Student: The target is a Rap1a immunity protein domain-containing protein from Vibrio.

Target sequence: MRQVGYVVLLLASLFTTVVYAEKNMSCTDVGITASNMYLAYWKGEQIHHIVEDNLSGKSFRDKEIVHLIGGVLERLDPDIPKSELRAQRNSLKNTLKRYCLNGEFD

Starting nanobody, numbered sequentially: QVQLVESGGGLVQAGGSLRLSCAASGLDFIFFAMGWFRQAPGKEREFVAAISQRGSTNYADSVKGRFTISRDNSKNTQYLQMNSLKPEDTAVYYCAANLGGISRGPSGRDYWGQGTQVTVSS

Predicted structure:
């Protein structure tokens, strides 16, 4: 909950504003996050735990992205052949990166 | 970059059938819920049918039993088979794709097609 912000100036001012902001992930990192969460899911981790493990230290925007990825995992067809796991992991990575590059998370 | 293209619309007599298709490029269907909405002149766009990423289907009451939605993820295409068409089915039909779940309201869709006209004459 209480996270990083920036200490913003002060001079002869009687006010000190402490503002901390978590840095947003790059679109490459958004894709990598989706890829890693996918891998954890297929290794048998519960989606709730995968989501929780990926929330710490992230900005508000990026926490929403993590929740979105969790939802995608919940809705996947569980009968997809294991032979397609690498291709599907790469496709998810590229899909989330593309969403980010297109400004869909702004 | 993402594009949804509907086809299969046209003019048909009441009682007839049409099959709508929606082909996607720039997205992978396995991650998307897909759906159909329609809009008649002077009316708000309304939900017709949806199919989840796992193949679970949902229909508006007005079309249940007459329309069937399906998807072929290997072709990045979804279909709406419309049987026993009525004049009330006359509308522009829109393909929708949503990375999240399907909503019965028209809001919250990530991507839309341009629409295809279906006209059912009496």
């Amino acid at each position: 909950m209480r996270q990083v912000g920036y200490v913003v100036l002060l001079l002869a001012s009687l006010f000190t504003t402490v503002v901390y902001a978590e840095k947003n992930m790059s679109c490459t990192d958004v894709g990598i996050t989706a890829s890693n969460m996918y891998l954890a899911y297929w290794k048998g981790e519960q989606i709730h735990h995968i989501v929780e493990d990926n929330l710490s230290g992230k900005s508000f925007r990026d926490k929403e992205i993590v929740h979105l990825i969790g939802g995608v995992l919940e809705r996947l067809d569980p009968d997809i052949p294991k032979s397609e796991l690498r291709a599907q992991r790469n496709s998810l990575k590229n899909t989330l990166k593309r969403y980010c590059l297109n400004g869909e998370f702004d | 970059q993402v594009q949804l293209v509907e086809s299969g619309g046209g003019l048909v007599q009441a009682g007839g059938s049409l099959r709508l298709s929606c082909a996607a490029s720039g997205l992978d269907f396995i991650f998307f819920a897909m759906g159909w909405f329609r809009q008649a002149p002077g009316k708000e766009r309304e939900f017709v049918a949806a199919i989840s990423q796992r193949g679970s289907t949902n229909y508006a009451d007005s079309v249940k039993g007459r329309f069937t939605i399906s998807r072929d993820n290997s072709k990045n295409t979804q279909y709406l088979q419309m049987n026993s068409l009525k004049p009330e089915d006359t509308a522009v039909y829109y393909c929708a794709a949503n990375l999240g779940g399907i909503s019965r309201g028209p809001s919250g869709r990530d991507y839309w097609g341009q629409g295809t006209q279906v006209t059912v004459s009496s």

Tutor: Every structure and binding outcome here is a computed prediction, not a measurement.

Student: Following p.Phe32Leu in CDR1, how does the first candidate compare with the starting template?

Tutor: It is predicted to bind worse. Binder Phe32 rests against target Thr95 and Tyr99, while the leucine version has no reliable pose. A flat aromatic ring probably covers that helical surface better than a smaller, branched side chain.

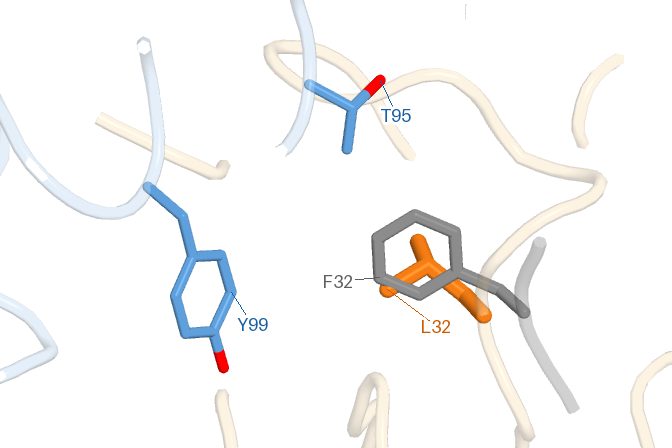
The p.Phe32Leu replacement near target Thr95 and Tyr99, with the old side chain gray, the new one orange and target residues blue. Throughout, dashed lines are the polar contacts of just the one model drawn; the discussion ignores those that don't recur across predictions.

Student: What does p.Arg54Phe in CDR2 do to affinity?

Tutor: It reduces predicted affinity. Binder Arg54 hydrogen-bonds to the target backbone at Glu74 and Leu76 and touches Arg75 and Leu76. Phenylalanine's ring cannot donate those bonds, which may be why no convincing pose emerges.

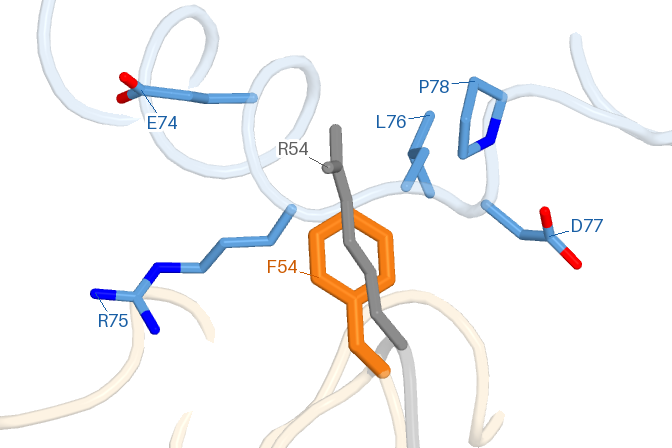
The p.Arg54Phe replacement beside target residues Glu74 through Pro78.

Student: Does the binder bind better with p.Gly26Ala in CDR1?

Tutor: No, the prediction is about the same. The backbone hydrogen bond to target Arg98 survives, and alanine adds contact with that residue to no clear advantage. The template keeps glycine.

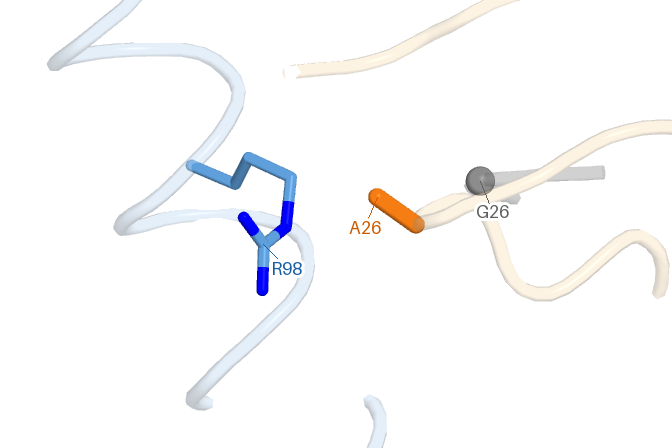
The p.Gly26Ala replacement beside target Arg98.

Student: What is the net effect of p.Asp28Leu, also in CDR1?

Tutor: A large loss in predicted binding. Binder Asp28 hydrogen-bonds to target Ser91. Leucine's side chain cannot, and the candidate's placement becomes uncertain, suggesting that this spot prefers a polar group.

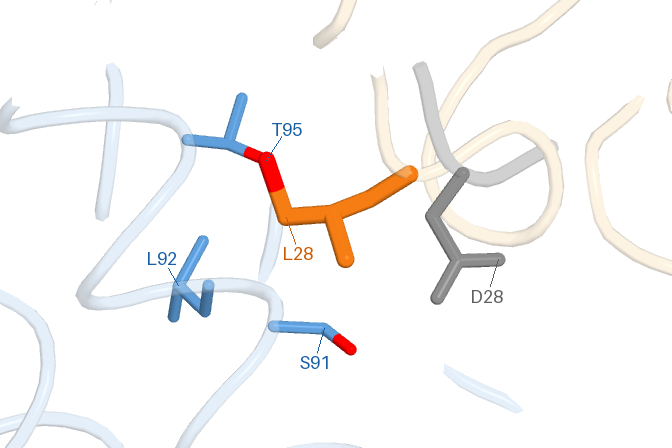
The p.Asp28Leu replacement near target Ser91, Leu92 and Thr95.

Student: Does p.Leu99Ala in CDR3 strengthen binding?

Tutor: No, modelled binding gets far weaker. Binder Leu99 sits against target Leu68, Val72 and Tyr99, with its backbone bonded to Arg75. Alanine gives no dependable pose, presumably because a methyl group cannot fill that hydrophobic patch.

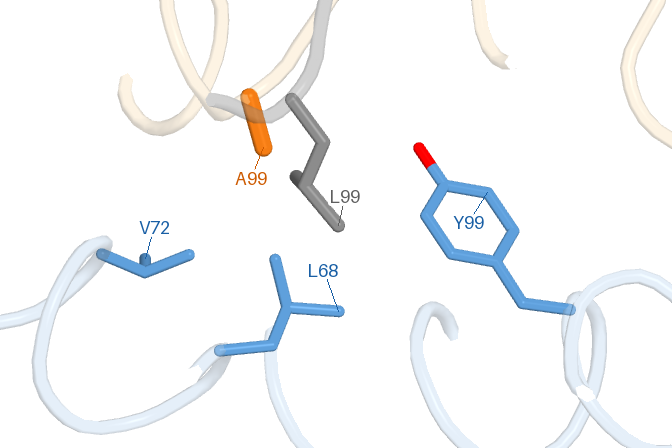
The p.Leu99Ala replacement near target Leu68, Val72 and Tyr99.

Student: Any benefit from combining p.Phe29Ile in CDR1 with p.Gly100Leu and p.Gly108Ala in CDR3?

Tutor: Yes, a large predicted benefit, and this becomes the template. Binder Gly100 only grazes target Arg75, whereas leucine nestles against Leu68, Gly71 and Arg75 and forms a backbone hydrogen bond to Arg75. Binder position 29 has no lasting contact either way, and Ala108 just brushes target Glu104. Other contacts shift, including loss of the bond from binder Asp28 to target Ser91. With three simultaneous replacements, none can be singled out.

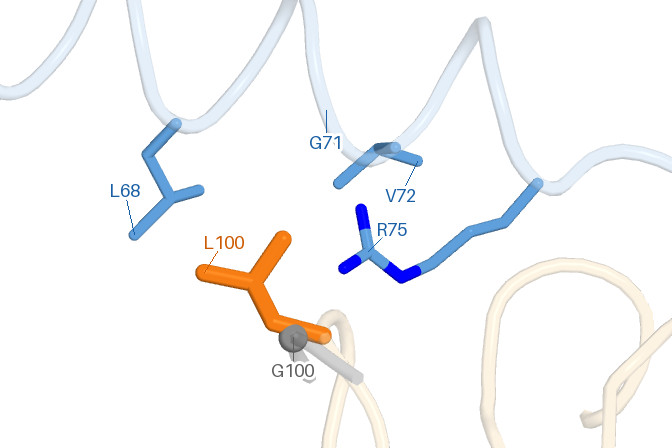
The p.Gly100Leu replacement near target Leu68, Gly71, Val72 and Arg75.

Student: How does a candidate with p.Gln53Arg in CDR2 compare with this template?

Tutor: It is expected to bind far worse. Binder Gln53 lies against target Arg75, and the replacement leaves no trustworthy pose. Setting one positive side chain beside another plausibly causes repulsion, and the extra length may crowd the site.

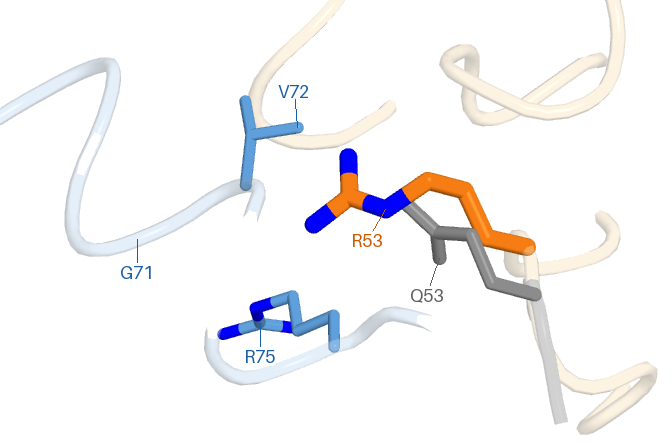
The p.Gln53Arg replacement near target Gly71, Val72 and Arg75.

Student: What happens to affinity with p.Leu100Tyr?

Tutor: Predicted affinity falls. Tyrosine still touches target Leu68 but loses leucine's contacts with Gly71 and Arg75, including the backbone bond. The ring may be too bulky to settle against this helix.

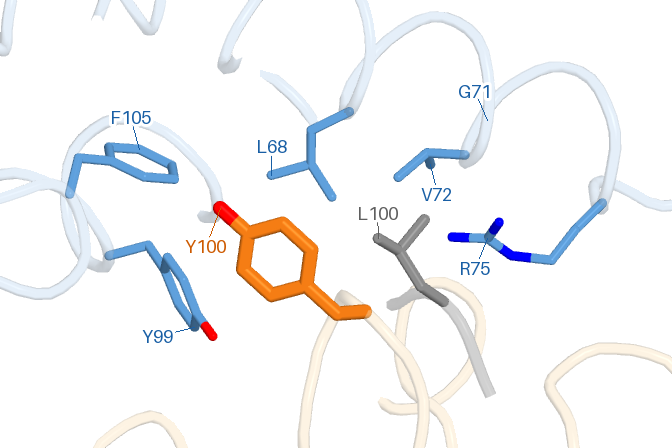
The p.Leu100Tyr replacement amid target Leu68, Gly71, Val72, Arg75, Tyr99 and Phe105.

Student: Is binding better with p.Gly105Glu in CDR3?

Tutor: Yes, it is predicted to be better, so the template adopts it. Neither residue holds a steady target contact, but binder Arg109 gains a salt bridge with target Glu104. The effect may be indirect, through the loop's shape.

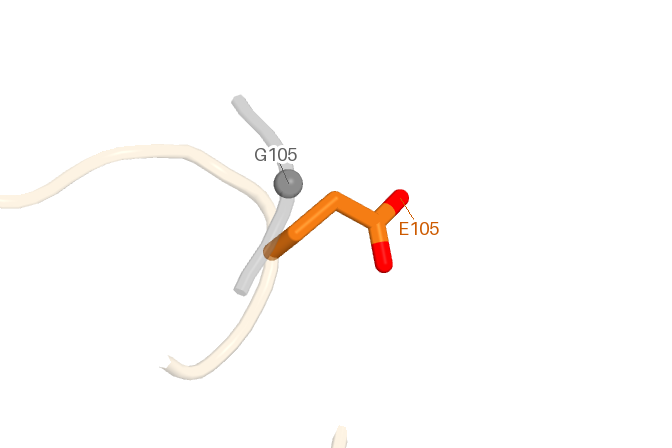
The p.Gly105Glu replacement, with no target residue close enough to draw.

Student: What is the net result of p.Leu100Phe?

Tutor: A net loss in computed binding. Phenylalanine keeps target Leu68 and Val72 and reaches Tyr99, but gives up Gly71 and Arg75. The backbone bond to Arg75 passes to binder Leu99. Since both aromatics do worse, the ring seems a likelier problem than tyrosine's hydroxyl.

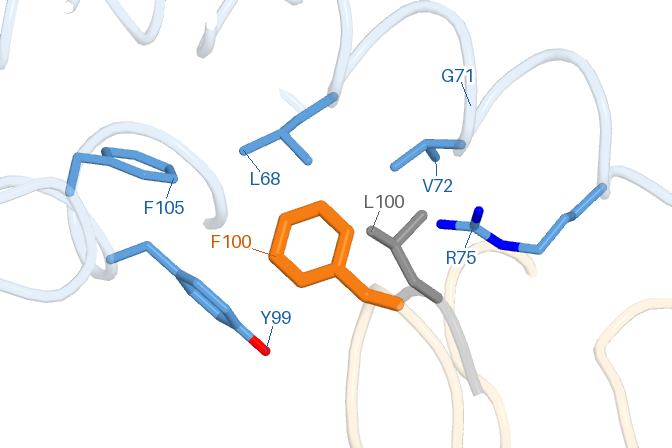
The p.Leu100Phe replacement amid target Leu68, Gly71, Val72, Arg75, Tyr99 and Phe105.

Student: Do p.Phe31Ile in CDR1 and p.Leu100Ile and p.Tyr111Arg in CDR3 together strengthen binding?

Tutor: No, predicted binding weakens. Binder Ile31 loses the ring's contacts with target Tyr38, Val72 and Gln88, while picking up Ser91 and Thr95. Ile100 preserves leucine's contacts. Binder Tyr111 bonds to target Arg98 and leans on Tyr99, whereas arginine drops that bond and scarcely reaches Tyr99. The salt bridge from binder Arg109 also goes. Positions 31 and 111 look suspect, but this candidate cannot separate them.

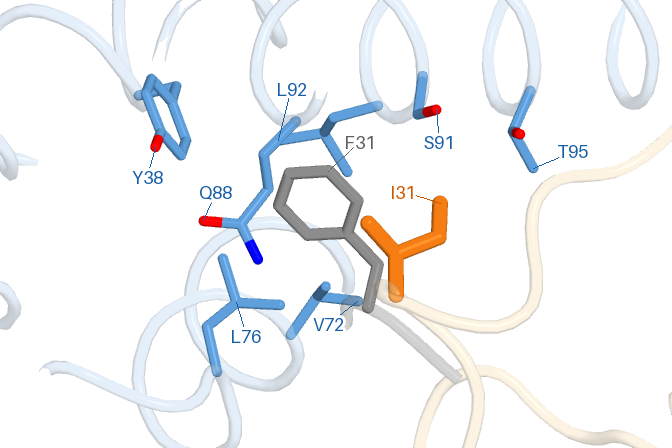
The p.Phe31Ile replacement amid target Tyr38, Val72, Leu76, Gln88, Ser91, Leu92 and Thr95.

Student: Is there any benefit from p.Ala108Pro in CDR3?

Tutor: Yes, a predicted benefit, and proline joins the template. Position 108 has no persistent target contact before or after. Neighbouring binder Arg109 trades its salt bridge with target Glu104 for contact with Phe105. Proline may stiffen the loop usefully, though the contacts alone don't explain the gain.

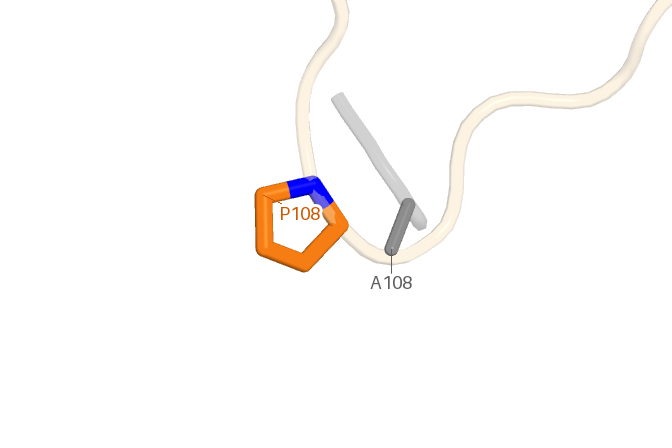
The p.Ala108Pro replacement, with the old binder laid onto the new pose and no target residue close enough to draw.

Student: Following p.Arg54Lys, how does the binder compare with the template?

Tutor: It is modelled to bind worse. Lysine keeps the hydrogen bond to target Glu74's backbone and touches Arg75 and Leu76, but loses the bond to Leu76 and the contact with Pro78. Binder Tyr111 also loses its bond to target Arg98. Positive charge alone seems insufficient, and arginine's broad tip can donate to more partners.

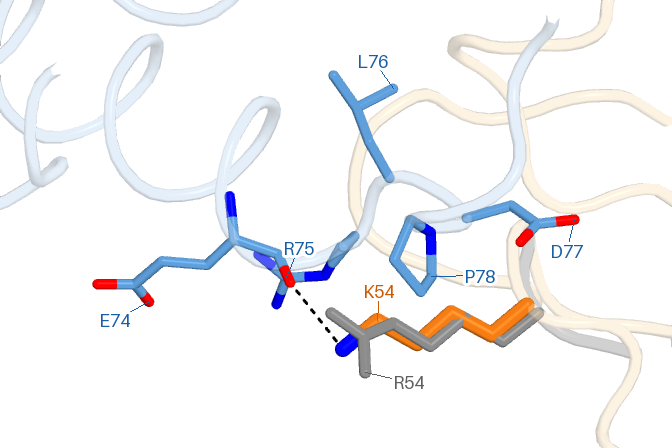
The p.Arg54Lys replacement beside target residues Glu74 through Pro78.

Student: What does p.Leu100Gly do to affinity?

Tutor: It leaves predicted affinity about the same, and the template keeps leucine. Glycine gives up target Leu68, Gly71 and the backbone bond, only skimming Arg75. Meanwhile binder Val2 reaches target Asn102 and binder Leu27 reaches target Tyr99, perhaps compensating. So Leu100 is dispensable in this template, which cautions against crediting it with the earlier triple replacement's gain.

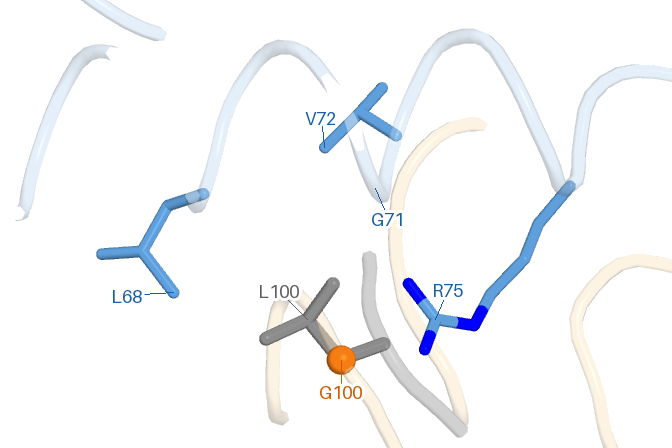
The p.Leu100Gly replacement near target Leu68, Gly71, Val72 and Arg75.

Student: Does the binder do better with p.Gly101Ser in CDR3?

Tutor: Yes, better binding is predicted, and serine is carried forward. Neither residue makes steady contact with the target. Binder Val2, in the framework, gains target Tyr99 and Asn102, and binder Leu27 gains Tyr99, while contacts with target Tyr38 and Ile80 and a backbone bond to Ser91 disappear. Similar shifts accompany the previous candidate without a gain, so the cause is unclear. Reduced loop flexibility is one possibility.

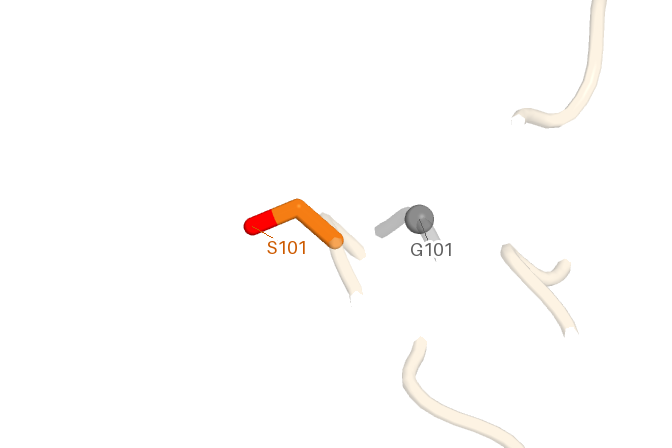
The p.Gly101Ser replacement, with no target residue close enough to draw.

Student: What is the net effect of p.Phe31Ile by itself?

Tutor: A large net loss in predicted binding. Isoleucine retains target Leu76, Gln88, Ser91, Leu92 and Thr95 but misses Val72, as it does in the combined candidate. Binder Val2 and Leu27 also lose their newly gained contacts, although binder Arg54 gains backbone bonds to the target. The ring probably spans this pocket in a way isoleucine cannot.

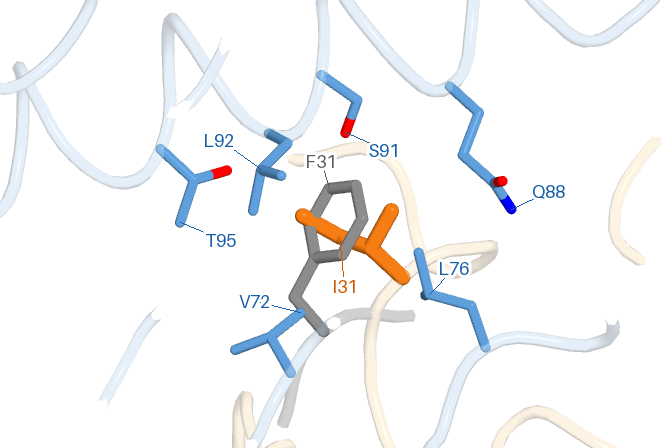
The p.Phe31Ile replacement amid target Val72, Leu76, Gln88, Ser91, Leu92 and Thr95.

Student: Which design is best overall?

Tutor: The template carrying p.Phe29Ile, p.Gly100Leu, p.Gly101Ser, p.Gly105Glu and p.Gly108Pro. It is predicted to bind far better than the start, with a confidently modelled interface.

Final sequence: QVQLVESGGGLVQAGGSLRLSCAASGLDIIFFAMGWFRQAPGKEREFVAAISQRGSTNYADSVKGRFTISRDNSKNTQYLQMNSLKPEDTAVYYCAANLLSISREPSPRDYWGQGTQVTVSS

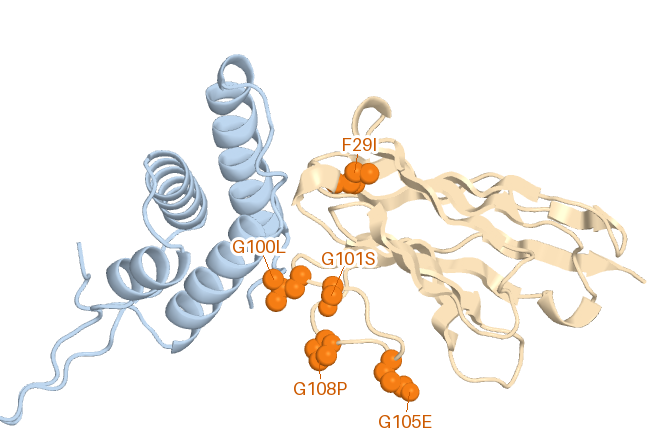
The whole final complex, with the target pale blue, the binder pale orange and side chains that differ from the start as orange spheres.

Student: What does this target want from a binder?

Tutor: The predictions favor a hydrophobic centre. Binder Phe31 bridges target Val72 and Leu92, Phe32 covers Thr95 and Tyr99, and binder Leu99 meets target Val72, Leu96, Tyr99 and Phe105. Around it, they favor polar Asp28 facing target Ser91, neutral Gln53 beside target Arg75, and Arg54 near target Arg75 and Asp77. Binder Tyr111 and Arg109, which finally forms a salt bridge with target Glu64, also line the interface, though neither is tested alone.

In CDR3 they favor Ser101, Glu105 and Pro108, which probably act through loop shape, and either leucine or glycine at 100. They argue against smaller side chains at binder positions 31, 32 and 99, leucine at 28, arginine at 53, lysine or phenylalanine at 54, and aromatic rings at 100.